The site on this DUF3786 domain-containing protein, from a Nitrososphaeria archaeon, poses a mixed chemical problem. Hydrophobic side chains on its strands and loops lie among charged residues and exposed backbone groups, so a binder must cover nonpolar surface without stranding polar atoms. All structures here are computed, and every gain, loss or lack of effect is likewise a calculated estimate and not a measurement.

Target sequence: MISSYKKIFSPSLEEEILRSFEDLEKCEMLEASRRCGIVYLGDPEKKGCKRFVVNVLNKTFSVDIDKREVLDLILGKPAPKELSLIIVRYITYSTSGKVTDTWVTYEKIPGAKEYLELFRKLVIRPLVRVFGENPEKYEIVCKRLGGKKERLGGISYSFLFLPKIQLLTQLWKAGREEYSTPMANLSFNSSVKHYLSARDLLIVGKIMVEMMEAELKKIT

The starting design is a 64-residue minibinder with two helices joined by a loop: MTKEEYRAMLQRMEKRLVDLLEELEYVHANPSGADYFTEESINAVMAQLRISIRNTRAELRALD

## Mutant 1: E23Q

E23, in the binder's first helix, rests against target L41. Replacing it with glutamine leaves predicted binding about the same. Q23 keeps that contact, which suggests that it depends little on charge. The starting design remains the running best.

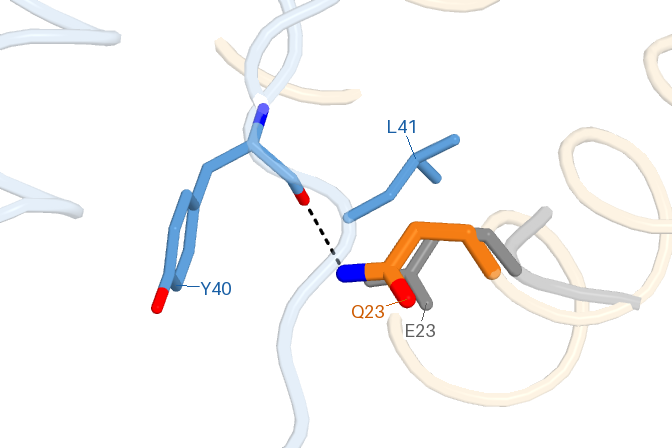
E23Q beside target Y40 and L41, with the old side chain gray, the new one orange and target residues blue. Here and below, any dashes link polar atoms that lie close in one sampled model; the description keeps to bonds found in a majority of the models.

## Mutant 2: D35S

Binder loop residue D35 has no steady contact with the target. Serine here is predicted to impair binding. The mutant cannot be placed on the target with confidence, and no lost contact accounts for this.

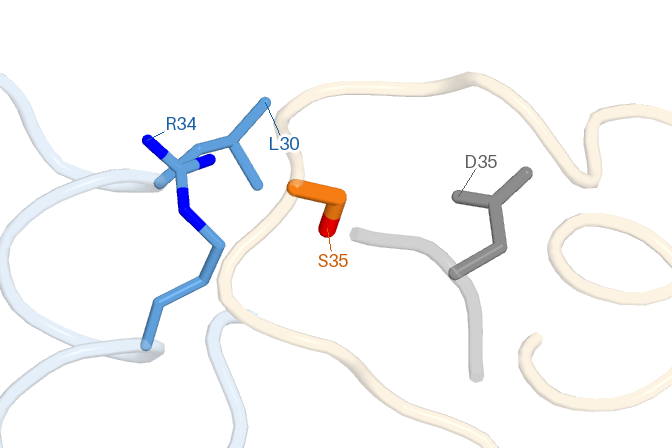
D35S laid onto the earlier pose, with target L30 and R34.

## Mutant 3: D19I

D19, in the first helix, only grazes target R51. The change to isoleucine is predicted to impair binding. No reliable binding mode emerges, perhaps because even a loosely placed acid is useful near that arginine.

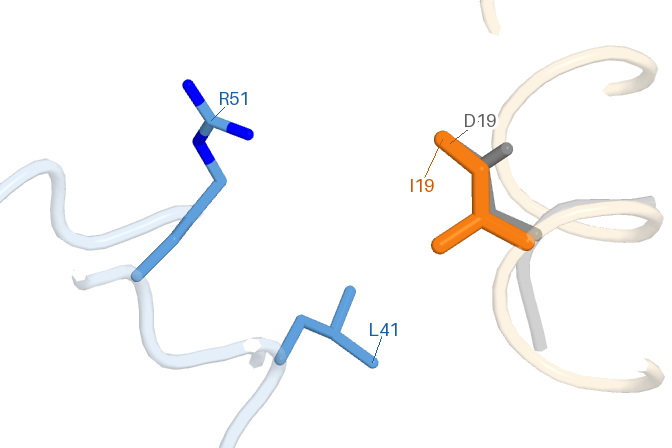
D19I with target L41 and R51.

## Mutant 4: L49D

In the second helix, L49 lies against target T60. Putting aspartate there is predicted to impair binding. The model no longer settles on a convincing complex. A short, charged side chain probably cannot replace leucine's nonpolar contact and is costly to shield from water.

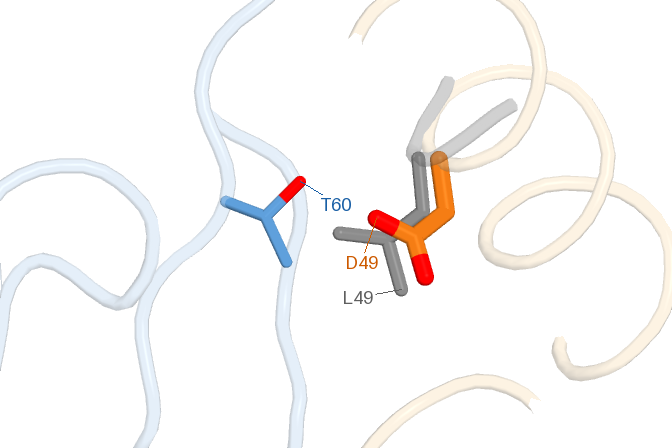
L49D with target T60.

## Mutant 5: D19Y

This change puts tyrosine in place of D19, at the edge of target R51. It is predicted to impair binding. As with isoleucine, the binder's placement becomes uncertain. Both replacements remove a negative charge and add bulk, and either effect could be responsible.

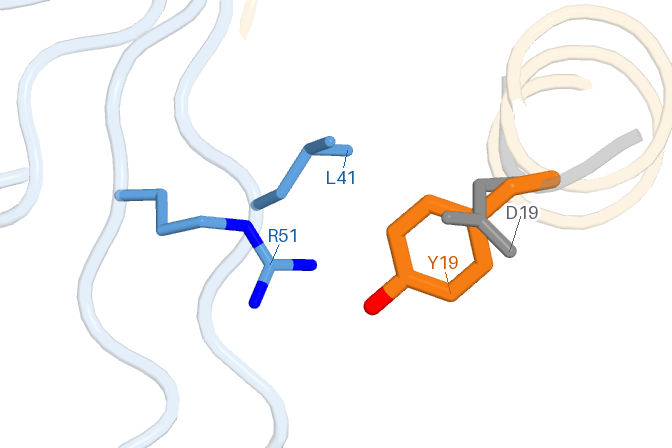
D19Y laid onto the earlier pose, with target L41 and R51.

## Mutant 6: S41N

S41, in the second helix, hydrogen-bonds to the backbone of target G37 and touches target I38. Asparagine is predicted to impair binding. No dependable arrangement is found, possibly because the larger amide does not fit where a small hydroxyl approaches the backbone. The starting design is still the running best.

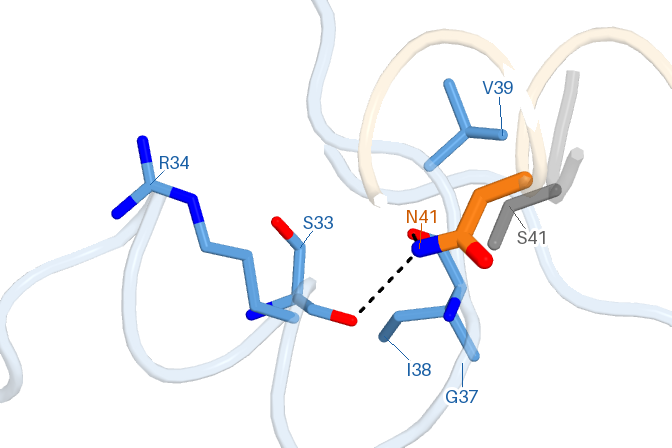
S41N with target S33, R34, G37, I38 and V39.

## Mutant 7: E23D

Aspartate shortens E23, which contacts target L41, by one methylene while keeping its charge. This change is predicted to improve binding by a large margin, and the mutant becomes the running best.

The binder shifts on the target, and D23 itself only brushes target R51. Binder R16 escapes its like-charge proximity to R51, hydrogen-bonds to the backbone of target L73 and I74, and meets target G76. Binder R12 gives up its hydrogen bond to I74 and its contact with G76. The gain probably comes from this reseating, although the contacts do not show why a shorter side chain causes it.

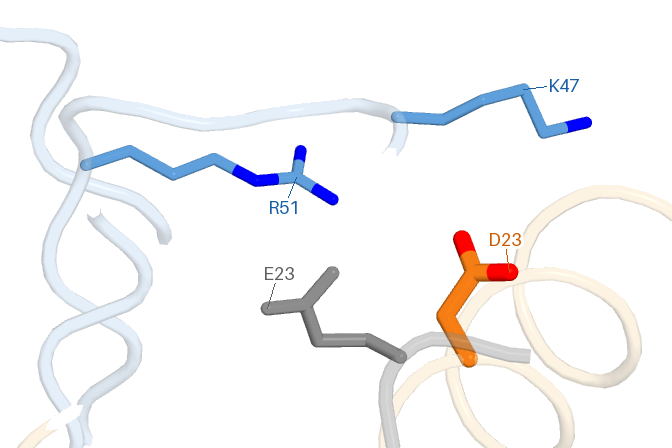
E23D with target K47 and R51, the old binder laid onto the new pose.

## Mutant 8: D35H

In the new pose, binder D35 touches target L41, hydrogen-bonds to the backbone of target G42 and D43, and forms a salt bridge with target K46. It also sits near the like charge of D43. With histidine, predicted binding is essentially unchanged.

H35 retains the L41 contact and the G42 bond, while binder V27 and A34 lose contact with target K46 and D43, respectively. Relief from repulsion may offset the lost salt bridge and hydrogen bond. The earlier serine was tested from a different pose, so the two are not directly comparable. D35 stays.

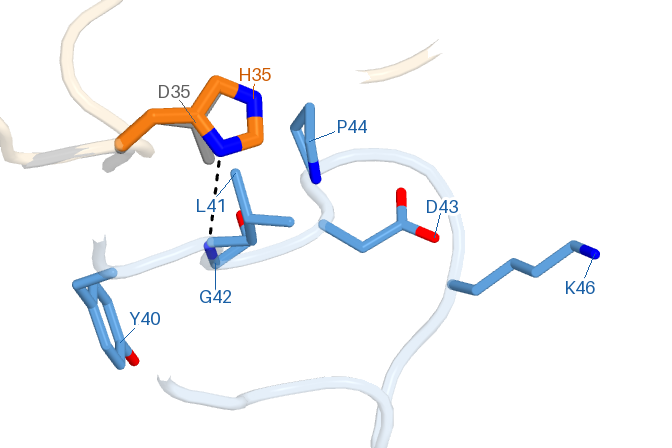
D35H with target Y40, L41, G42, D43, P44 and K46.

## Mutant 9: A34D

Binder loop residue A34 lies against target G42 and D43 and shares a backbone-to-backbone hydrogen bond with G42. Aspartate makes no clear difference to predicted binding. D34 preserves these contacts and reaches target P44, but brings like charge near D43, and binder V27 leaves target K46. The backbone bond may matter more than the side chain. The change is not kept.

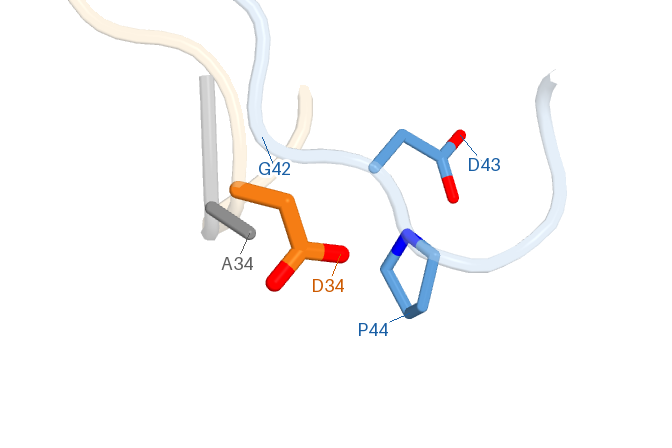
A34D with target G42, D43 and P44.

## Mutant 10: Y36R

Y36, in the binder loop, packs against target M29, L30 and Y40, and its backbone hydrogen-bonds to that of Y40. Arginine is predicted to impair binding severely.

R36 finds no lasting contact, and the pose shifts. Binder D23 gains a salt bridge with target R51, but binder M13 leaves target I74, and binder R16 loses its I74 bond and its contact with target G76. The aromatic ring likely anchors the loop on a hydrophobic patch that suits a flexible cation poorly.

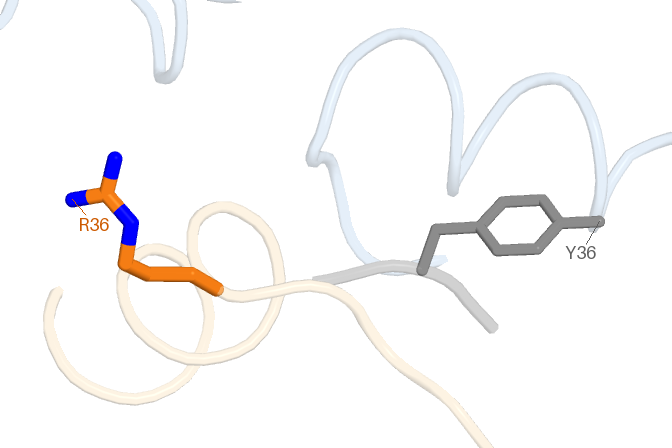
Y36R, with the old binder laid onto the new pose and no target residue close enough to draw.

## Mutant 11: M13R

M13, in the first helix, makes a nonpolar contact with target I74. Here arginine is predicted to improve binding. R13 keeps the contact and adds a hydrogen bond to the I74 backbone, so its aliphatic stem and polar tip both appear useful. Elsewhere, binder Y36 gains a backbone hydrogen bond with target S33, and binder V27 loses target K46. The running best now carries E23D+M13R.

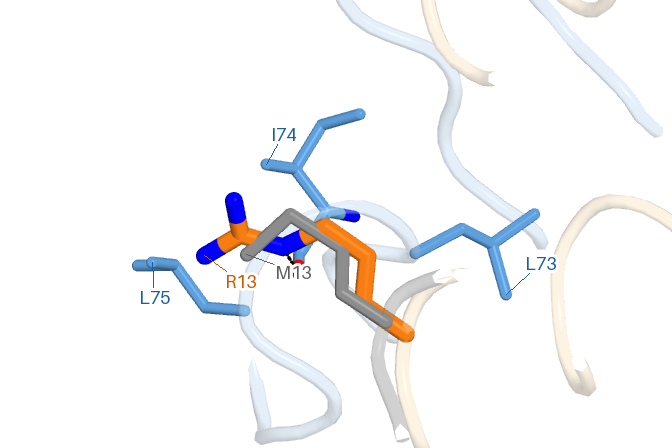
M13R with target L73, I74 and L75.

## Mutant 12: V45T

V45, in the second helix, sits against target V53. Threonine has little effect on predicted binding. Being similar in shape, T45 holds the same contact, although the backbone hydrogen bond between binder A44 and target N55 disappears. Valine is retained.

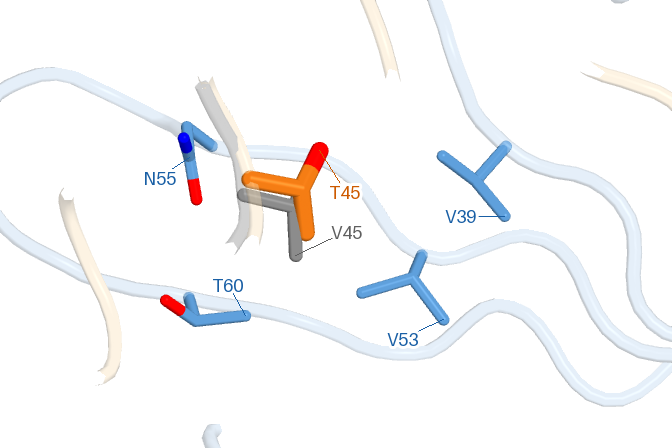
V45T with target V39, V53, N55 and T60.

## Mutant 13: R13I

Isoleucine replaces R13, which both touches target I74 and bonds to its backbone. Relative to the running best, this is predicted to impair binding. I13 still touches I74 but, like methionine, has no side-chain donor, which probably explains arginine's advantage over both. Binder D35 also moves away from target D43, losing both a hydrogen bond and a repulsion, and binder V45 leaves target V53.

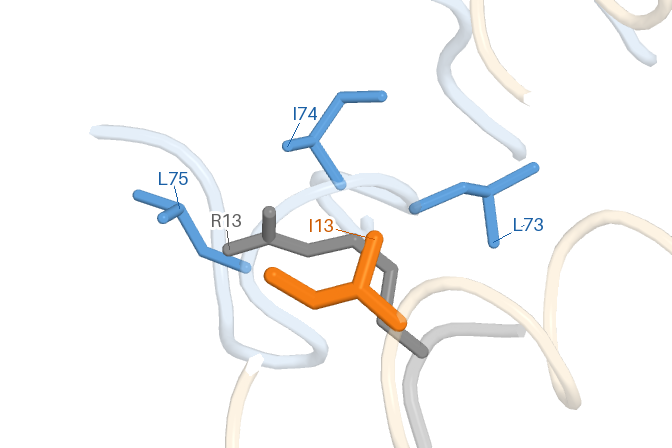
R13I with target L73, I74 and L75.

## Mutant 14: V45I

This change adds one carbon to V45, the binder residue against target V53. Predicted binding stays roughly level. I45 touches target V39 as well as V53 without evident benefit, so the position seems to accept several beta-branched side chains. The running best is unchanged.

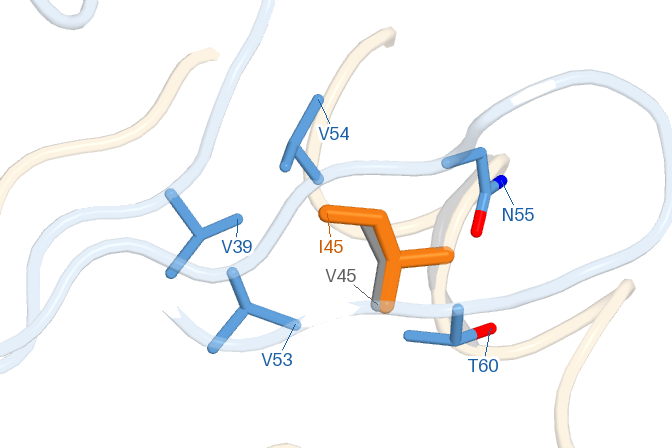
V45I with target V39, V53, V54, N55 and T60.

## Mutant 15: A34Q

Glutamine replaces binder A34, which touches target G42 and D43 and bonds to the G42 backbone. The predicted effect is neutral. Q34 keeps the backbone bond and the D43 contact, trading G42 packing for target P44. As with aspartate, side-chain identity seems secondary, and alanine stays.

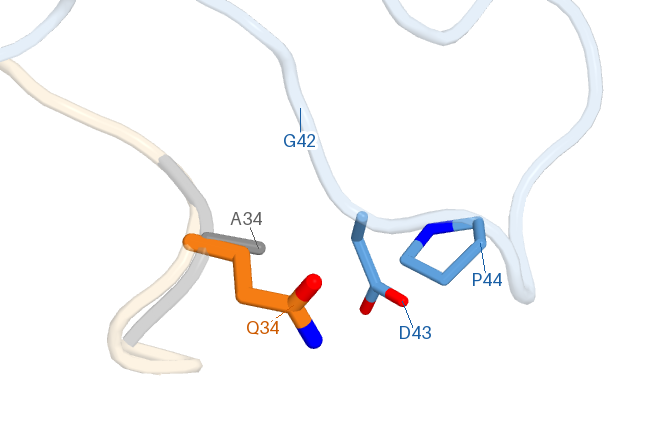
A34Q with target G42, D43 and P44.

## The best design and what the target favors

The best design overall is E23D+M13R, which has a confidently modelled interface and is predicted to bind far better than the start: MTKEEYRAMLQRREKRLVDLLEDLEYVHANPSGADYFTEESINAVMAQLRISIRNTRAELRALD

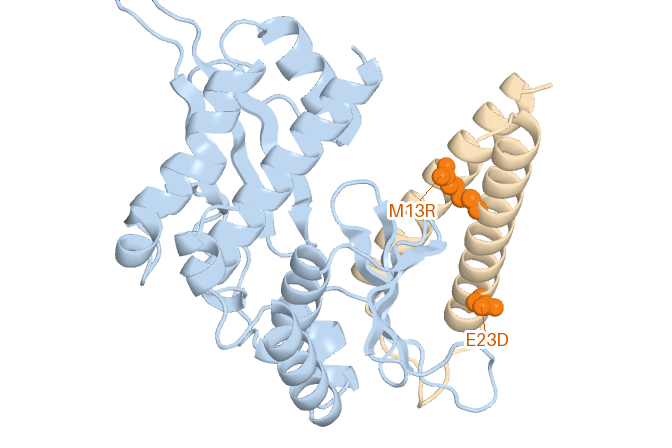
The final complex, with the target pale blue, the binder pale orange and side chains that differ from the start as orange spheres.

On the binder's first helix, the predictions favor arginines at 13 and 16 that donate hydrogen bonds to the backbone of the target's L73–I74 segment, with short, acidic aspartate at 23. In the loop, they favor aromatic Y36 against target M29, L30 and Y40, with backbone pairing from binder positions 34 and 36 to target G42 and Y40. On the second helix, small, polar S41 meets the target backbone, a beta-branched residue at 45 covers target V53, and nonpolar L49 covers target T60.

Positions 34 and 45 tolerate the changes tried, and 35 accepts histidine in the shifted pose. The predictions argue against arginine at 36 and a purely nonpolar residue at 13. From tests on the starting design only, they also disfavor bulky uncharged residues at 19, serine at 35, asparagine at 41 and aspartate at 49.